# Nanobody mutations at the surface of an ANTAR domain-containing protein

The binder covers a patch of helices and a short connecting loop on an ANTAR domain-containing protein from Streptomyces. The helices present leucines, a tryptophan and several arginines, while the loop offers a serine, a proline and backbone polar groups.

Target sequence: MTQHEEPAEKIEELQAEVAQLRQALASHAVVDQAIGVVIALSGLTPERGWEVLRTVSQHTNIKLRDVARHVVRWPDAGSLPTDIRRALRRALVEARAVHGGRSLVDPDQRCRGRDGALSGKTE

Starting nanobody sequence: QLQLVESGGGLVQAGGSMRLSCAASGFDDDYDVGWHRQAPGKQRELVAKILFLGTIYDDSVKGRFTISRDNTKNTVYLQMNSLKVEDTAVYYCAASYNPGGRSETYWGQGTQVTVSS

This is the structural model for those sequences.
């Protein structure tokens, strides 16, 4: 019977499919990483972090993947382009004002204003 | 012009504490500011950074170092506690300023921190 030829050909086909799926997952990874950055810094939920990034992409007319690349590198040694920074700040202010509850400011930022570190003056 | 002036470095015994200061001037918009360090023969690495959303720390200093900012004095501090010999490096203040969509990073002159065993 043709068992080992047919299985070997099927295995190669499946391995190629797995490689293609892994590449597609890797290409989405930067957006997921950027959502993680937004969540870690802002305290928003993952769904709202994604919505913030989408809003930034829409308002700047920059592809979501490119916005994400900037956001991922921002905490390390990068800076946000001014249009992305402004759109991000605005989107975060809106997200907190509409769905806000408790302060989302990290306690490690208390020195933004000495006695007013918990004032909630975020922009 | 945009200027960063560091101070507070020096020699300290392991287990000790030290506070670095960085006075920033000439920035008229909001900016990201932080500390990097470079040990001999190694690449400059981020230590801590203040973003408008929060703070970032390198894992090697988390729990020991605290970055803070006094906007009334335009000064950023790095409080370093429980210092280790591996913290020995030149520490640089860095500010990321992006007027008009072009990213620029401005560096201070650096201040030496030496931790003796």
């Amino acid at each position: 019977m043709t068992q080992h030829e047919e299985p070997a050909e099927k295995i190669e086909e499946l391995q190629a499919e797995v490689a293609q799926l892994r590449q597609a997952l890797a290409s989405h990874a930067v957006v997921d990483q950027a959502i993680g950055v937004v969540i870690a810094l802002s305290g928003l939920t993952p769904e709202r972090g994604w919505e913030v990034l989408r809003t930034v992409s829409q308002h700047t007319n920059i592809k979501l993947r490119d916005v994400a690349r900037h956001v991922v590198r921002w905490p390390d040694a990068g800076s946000l382009p001014t249009d992305i920074r402004r759109a991000l700040r605005r989107a975060l202010v809106e997200a907190r004002a509409v769905h806000g509850g408790r302060s989302l400011v990290d306690p490690d930022q208390r020195c933004r204003g000495r006695d007013g570190a918990l004032s909630g003056k975020t922009e | 012009q945009l200027q960063l002036v560091e101070s507070g470095g020096g020699l300290v015994q392991a287990g000790g504490s030290m506070r670095l200061s960085c006075a920033a001037s000439g920035f008229d918009d909001d900016y990201d500011v932080g500390w990097h360090r470079q040990a001999p023969g190694k690449q400059r690495e981020l230590v801590a950074k203040i973003l408008f959303l929060g703070t970032i720390y390198d894992d090697s200093v988390k729990g020991r170092f605290t970055i803070s900012r006094d906007n009334t004095k335009n000064t950023v501090y790095l409080q370093m506690n429980s210092l280790k010999v591996e913290d020995t490096a030149v520490y640089y203040c860095a500010a990321s300023y992006n007027p008009g969509g072009r990213s620029e990073t401005y560096w201070g002159q650096g201040t030496q921190v030496t931790v003796s065993s």

All structures and outcomes here come from computer modelling, not from experiment. Residues are numbered sequentially along each chain, without an antibody scheme. Each mutant is built from and compared with the current lead, initially the starting nanobody.

## Gly54 to Gln

What happens when Gly54, in the binder's CDR2 loop, becomes glutamine?

Prediction: The mutant ranks far worse. Glycine only grazes target Leu41, and with glutamine the binder cannot be placed reliably. The loop may need glycine's small size or its unusual backbone freedom.

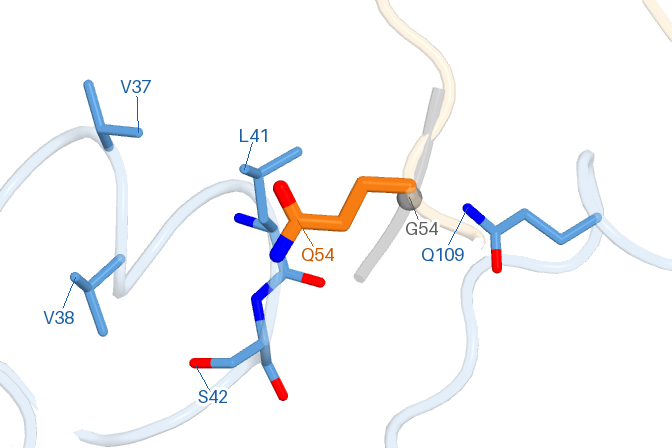
Gly54 to Gln overlaid on the lead's pose, with the old residue gray, the new one orange, and target residues including Val38, Leu41 and Ser42 blue. Each close-up shows one of several predicted models, with close polar atoms joined by dashes; the discussion ignores those that don't recur across predictions.

## Gly54 to Thr

How does the shorter threonine fare in place of Gly54?

Prediction: The modelled interface deteriorates sharply. The light contact with target Leu41 again gives way to an uncertain pose. Two differently shaped replacements fail, suggesting that this site has little tolerance for a side chain.

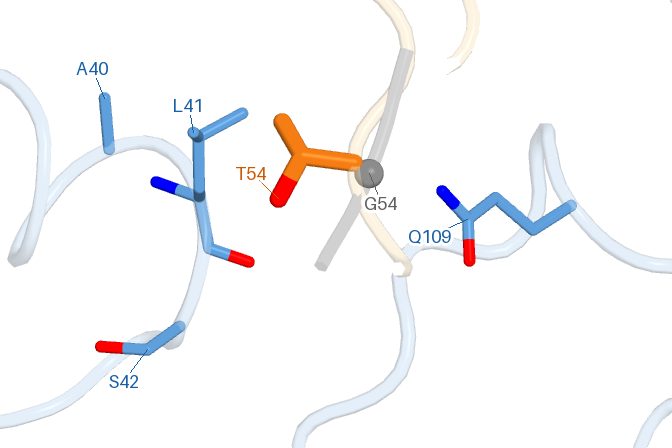
Gly54 to Thr on the lead's pose, with target Ala40, Leu41 and Ser42.

## Asn98 to Leu

In CDR3, what does changing Asn98 to leucine do?

Prediction: The predicted effect is strongly negative. Asparagine rests against target Pro81 and hydrogen-bonds through its backbone to target Thr82, whereas the mutant has no dependable pose. Leucine is similar in size, so polarity or local loop shape probably matters.

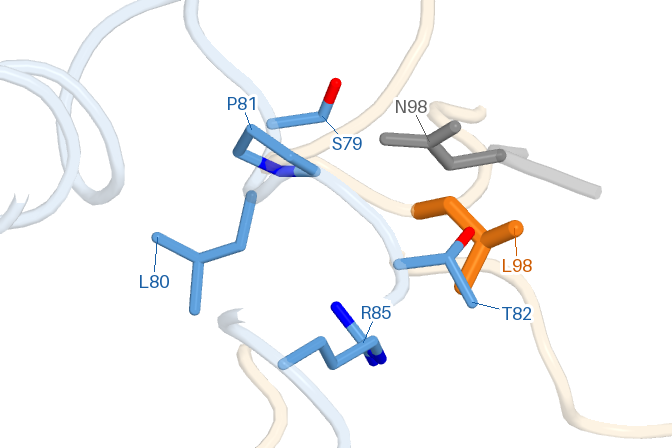
Asn98 to Leu on the lead's pose, with target Ser79, Pro81 and Thr82.

## Asp32 to Tyr

What follows from replacing Asp32 in CDR1 with tyrosine?

Prediction: This mutant ranks far below the current lead. Aspartate lies against target Trp74, hydrogen-bonds to it and forms a salt bridge with target Arg85. No convincing complex emerges with tyrosine, plausibly because it removes the charge and adds a bulky ring.

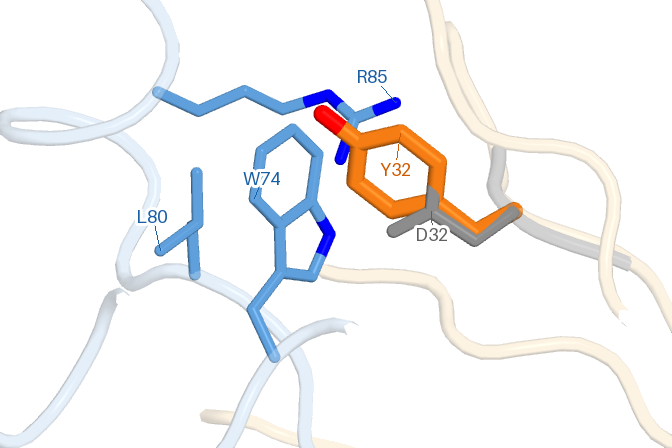
Asp32 to Tyr on the lead's pose, with target Trp74, Leu80 and Arg85.

## Ile56 to Thr

How does the interface respond when Ile56 in CDR2 becomes threonine?

Prediction: It deteriorates greatly in the model. Isoleucine sits against target Leu41 and Pro75, and the mutant's placement is uncertain. Threonine keeps the branching but is smaller and polar, probably a poor match for those nonpolar neighbours.

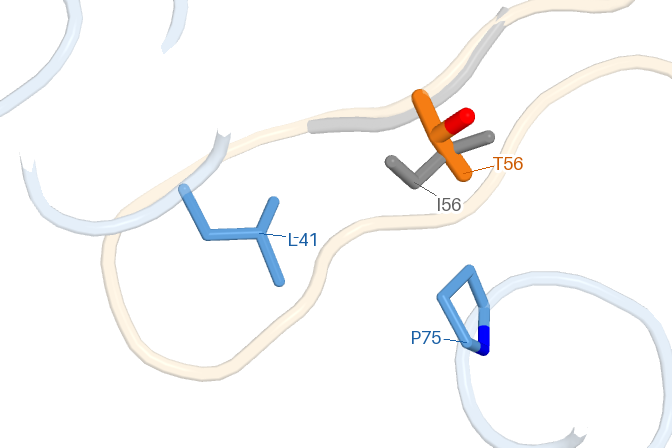
Ile56 to Thr on the lead's pose, with target Leu41 and Pro75.

## Pro99 to Thr

What is the effect of threonine in place of Pro99 in CDR3?

Prediction: The ranking is essentially unchanged, and the lead keeps proline. Both residues only brush target Thr82, although binder Asn98 gains a hydrogen bond to target Ser79. Proline's rigid ring appears dispensable here.

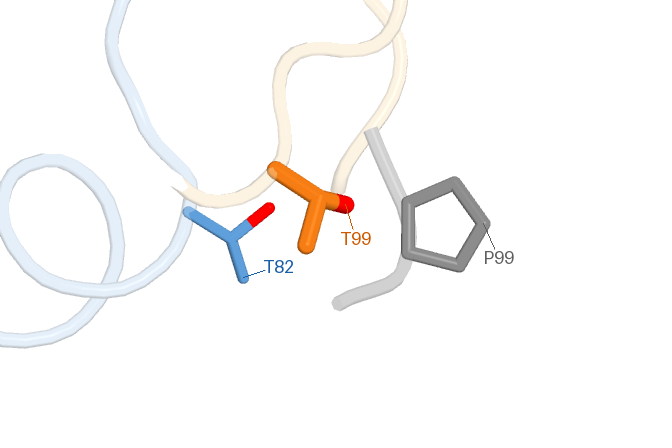
Pro99 to Thr by target Thr82, with the earlier binder overlaid on the new pose.

## Lys49 to Phe

Where does the design rank with Lys49 in CDR2 changed to phenylalanine?

Prediction: It ranks far worse. Lysine donates hydrogen bonds to the backbone of target Trp74 and Gly78, while phenylalanine yields no reliable arrangement. A rigid ring without a donor is presumably ill suited to these carbonyls.

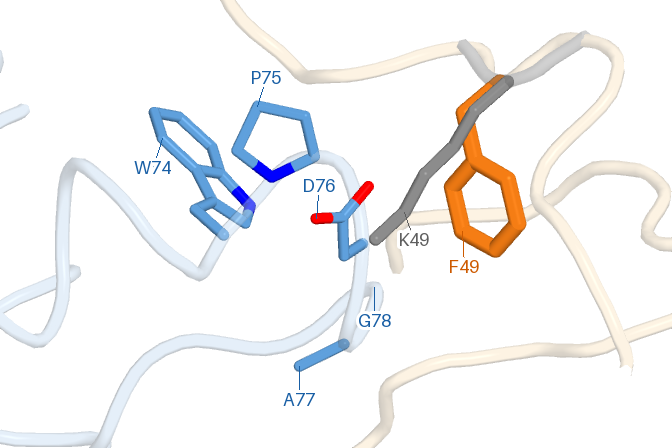
Lys49 to Phe, with target Trp74 through Gly78.

## Asp30 to Trp

What if Asp30 in CDR1 becomes tryptophan?

Prediction: The predicted effect is large and negative. Aspartate makes only marginal contact with target Arg85 and Arg89, yet the mutant cannot be positioned with confidence. Charge attraction acts beyond direct contact, so losing the acid may matter, as may the added bulk.

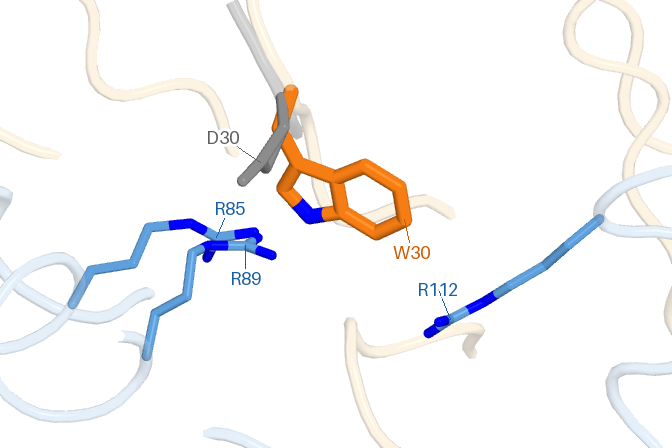
Asp30 to Trp on the lead's pose, with target Arg85, Arg89 and Arg112.

## Ile56 to Leu

How does leucine compare with its isomer at binder Ile56?

Prediction: The mutant ranks about the same, so isoleucine stays. The pose shifts, and leucine keeps the contact with target Pro75 but not Leu41. Taken with the threonine result, this suggests that nonpolar bulk matters more than exact shape.

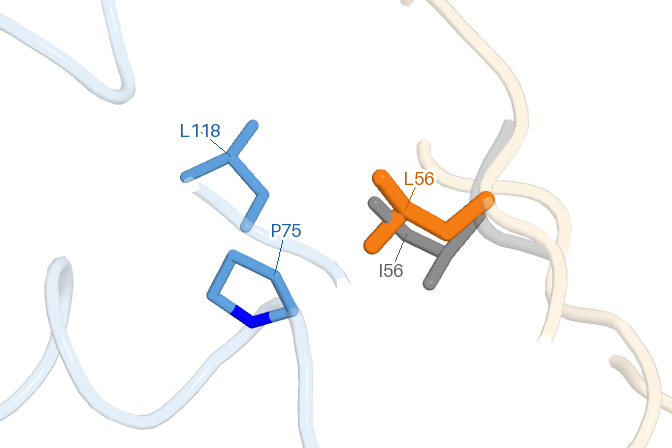
Ile56 to Leu with target Pro75 and Leu118, the earlier binder overlaid on the new pose.

## Leu51 to Gly

What comes of changing Leu51 in CDR2 to glycine?

Prediction: The modelled interface deteriorates severely. Leucine nestles against target Leu41, Trp74 and Pro75, and without it no trustworthy pose remains. Glycine likely leaves this hydrophobic patch uncovered and may also loosen the loop.

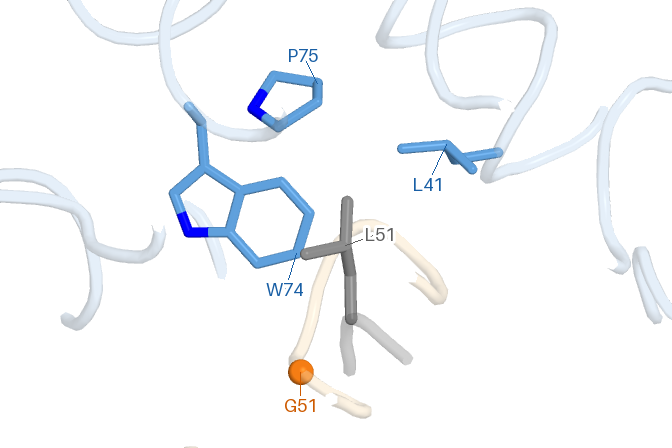
Leu51 to Gly, with target Leu41, Trp74 and Pro75.

## Asp32 to Gln

How does glutamine perform in place of binder Asp32?

Prediction: It ranks far worse. The contacts with target Trp74 and Arg85 give way to an unresolved placement. Glutamine and tyrosine can both form hydrogen bonds, so their failures point to a need for aspartate's short reach, its charge, or both.

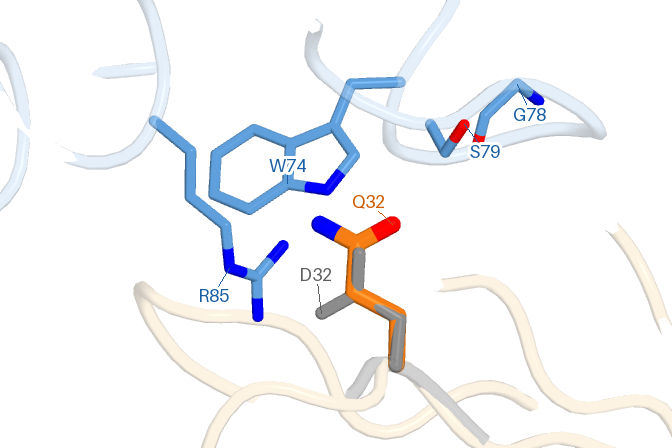
Asp32 to Gln on the lead's pose, with target Trp74, Gly78, Ser79 and Arg85.

## Phe52 to Leu

What happens when Phe52 in CDR2 becomes leucine?

Prediction: The modelled interface improves, and this mutant becomes the current lead. Leucine retains phenylalanine's contacts with target Trp74, Arg85, Leu88 and Arg89, but not Leu92. As the pose shifts, binder Leu53 reaches target Val38, binder Leu51 leaves target Leu41, and binder Lys49 loses its hydrogen bonds to target Trp74 and Gly78. The smaller side chain may let the loop settle more comfortably, but the contacts alone do not explain the gain.

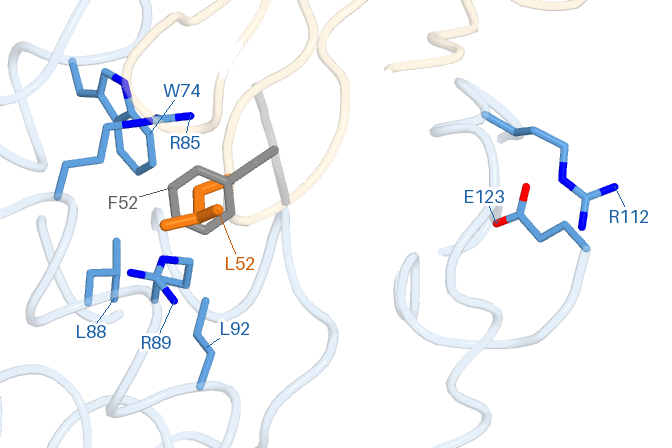
Phe52 to Leu, with target Trp74, Arg85, Leu88, Arg89 and Leu92.

## Thr55 to Ile

What does isoleucine do in place of Thr55 in CDR2?

Prediction: Its predicted effect is strongly negative. Threonine merely skims target Leu41, yet the mutant has no credible pose. So faint a contact does not account for the loss; perhaps the hydroxyl helps shape the loop.

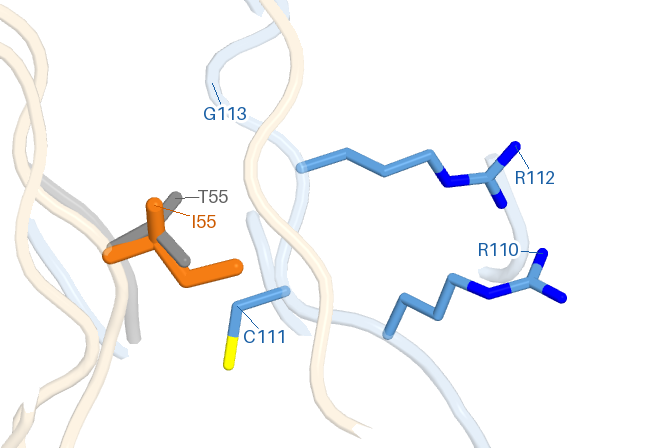
Thr55 to Ile on the lead's pose, with target Arg110 through Gly113.

## Tyr97 to Arg

How does the design fare when Tyr97 in CDR3 becomes arginine?

Prediction: It ranks better, and Arg97 joins Leu52 in the current lead. Tyrosine hardly meets target Ser79, whereas arginine hydrogen-bonds to it through its own backbone. The pose moves, and binder Asp29 loses a salt bridge with target Arg89. Since the new bond does not use the side chain, the benefit may be indirect.

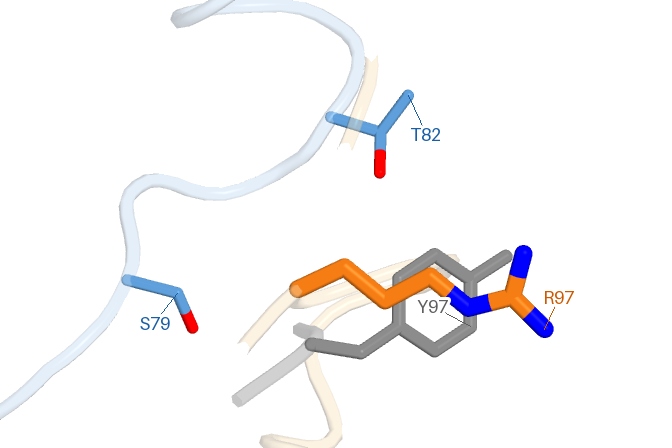
Tyr97 to Arg, with target Ser79 and Thr82.

## Tyr31 to Glu

What results from replacing Tyr31 in CDR1 with glutamate?

Prediction: The predicted effect is positive, and Glu31 is carried forward. Tyrosine offers target Arg85 a backbone hydrogen bond, while glutamate lies against it and forms a salt bridge.

The binder's neighbouring acids change partners as the pose shifts. Asp28 gains salt bridges with target Arg85 and Arg86, and Asp29 trades a backbone hydrogen bond to target Arg85 for a salt bridge with target Arg89. Asp30 loses its bridge to target Arg86, and Asp32 its bridge to target Arg85. The extra negative charge probably suits this arginine cluster as a whole.

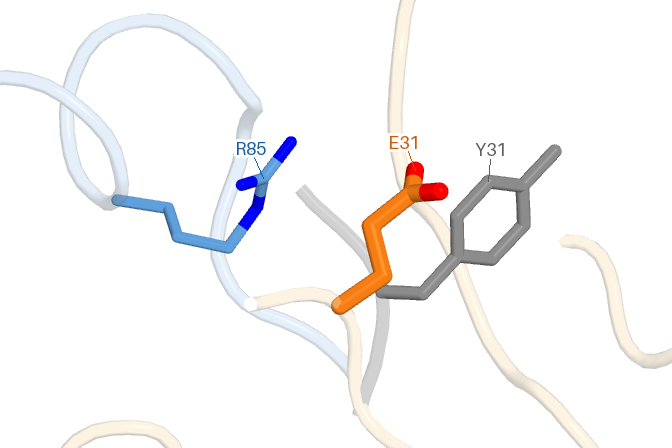
Tyr31 to Glu by target Arg85, with the earlier binder overlaid on the new pose.

## Asn98 to Thr

How does threonine compare with the binder's Asn98?

Prediction: The mutant ranks far worse. In the current lead, asparagine lies along target Ser79, Leu80 and Pro81, hydrogen-bonds to the Ser79 backbone and shares a backbone hydrogen bond with target Thr82. Threonine still bonds to Ser79 and touches Pro81, but loses Leu80 and Thr82.

In the shifted pose, binder Ser103 also loses its hydrogen bond to target Ser79. New contacts from binder Leu53 to target Ser42 and binder Ser96 to target Gly78 do not compensate. With leucine also failing, asparagine's particular combination of shape and polarity seems important.

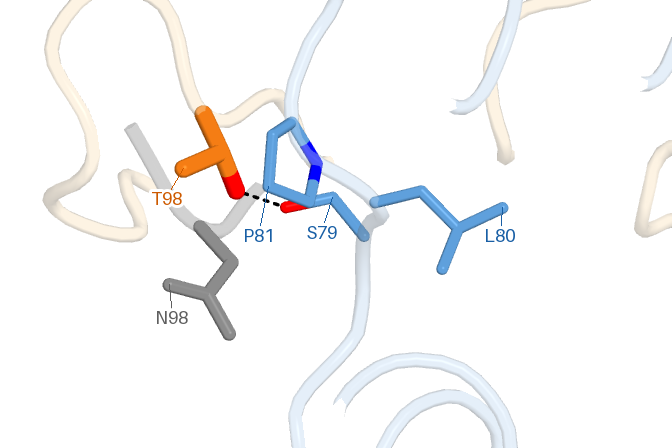
Asn98 to Thr, with target Ser79, Leu80 and Pro81.

## Asp30 to Lys

What is the effect of changing binder Asp30 to lysine?

Prediction: The modelled interface deteriorates drastically. By now aspartate lies against target Arg85 and Arg89 and forms salt bridges with both, whereas lysine leaves the pose undetermined. Charge repulsion is a likely contributor, and the tryptophan result also fits a need for an acid here.

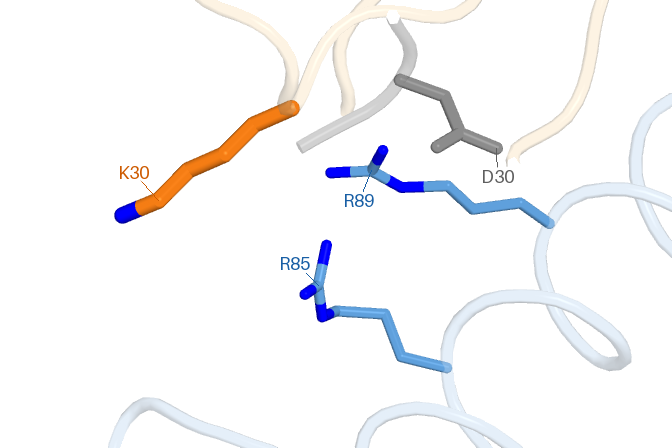
Asp30 to Lys, with target Arg85 and Arg89.

## Arg97 to Ser

What happens when binder Arg97 becomes serine?

Prediction: The mutant ranks worse, so arginine stays. The pose shifts, but the backbone hydrogen bond to target Ser79 persists, so that bond does not explain arginine's advantage. Its length or charge may help position the loop.

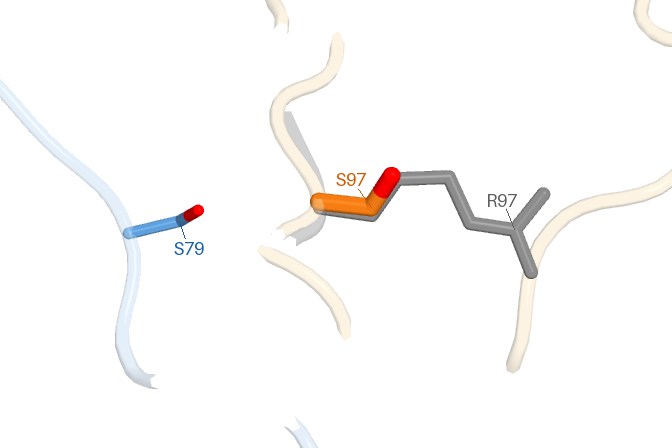
Arg97 to Ser, with target Ser79.

## What this target wants from a binder

The best design combines Phe52 to Leu, Tyr97 to Arg and Tyr31 to Glu. It ranks far better than the start, and its interface is modelled with confidence.

Final sequence: QLQLVESGGGLVQAGGSMRLSCAASGFDDDEDVGWHRQAPGKQRELVAKILLLGTIYDDSVKGRFTISRDNTKNTVYLQMNSLKVEDTAVYYCAASRNPGGRSETYWGQGTQVTVSS

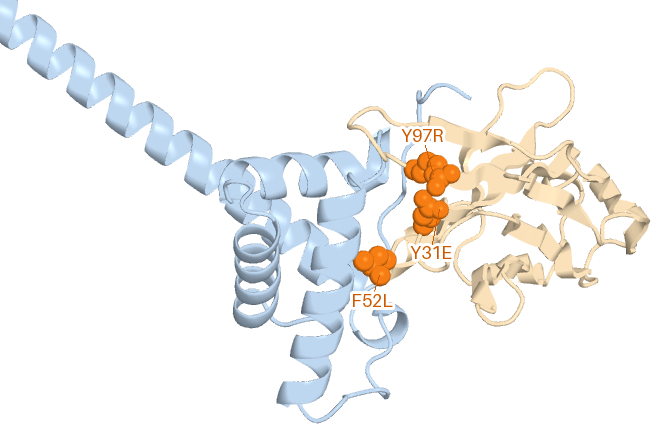
The final complex, with the target pale blue, the binder pale orange, and binder side chains Glu31, Leu52 and Arg97 as orange spheres.

In CDR1, the predictions favor an acidic run from Asp28 to Glu31 facing target Arg85, Arg86 and Arg89, followed by a short Asp32 that hydrogen-bonds to target Trp74. They disfavor tryptophan or lysine at binder position 30 and larger neutral residues at 32.

In CDR2, they favor aliphatic side chains over the patch around target Leu41, Trp74, Pro75, Leu88 and Leu92: leucines at binder positions 51 to 53, and isoleucine or leucine at 56. The binder's Gly54 and Thr55 are best retained, as is Lys49, which finally hydrogen-bonds to the backbone of target Pro75. Stripping the side chain at 51 or introducing a small polar one at 56 is predicted to be costly.

In CDR3, they favor Arg97 and Asn98, which join binder Ser103 in hydrogen-bonding to the target loop at Ser79. They argue most strongly against replacing Asn98, even with a residue of similar size or polarity.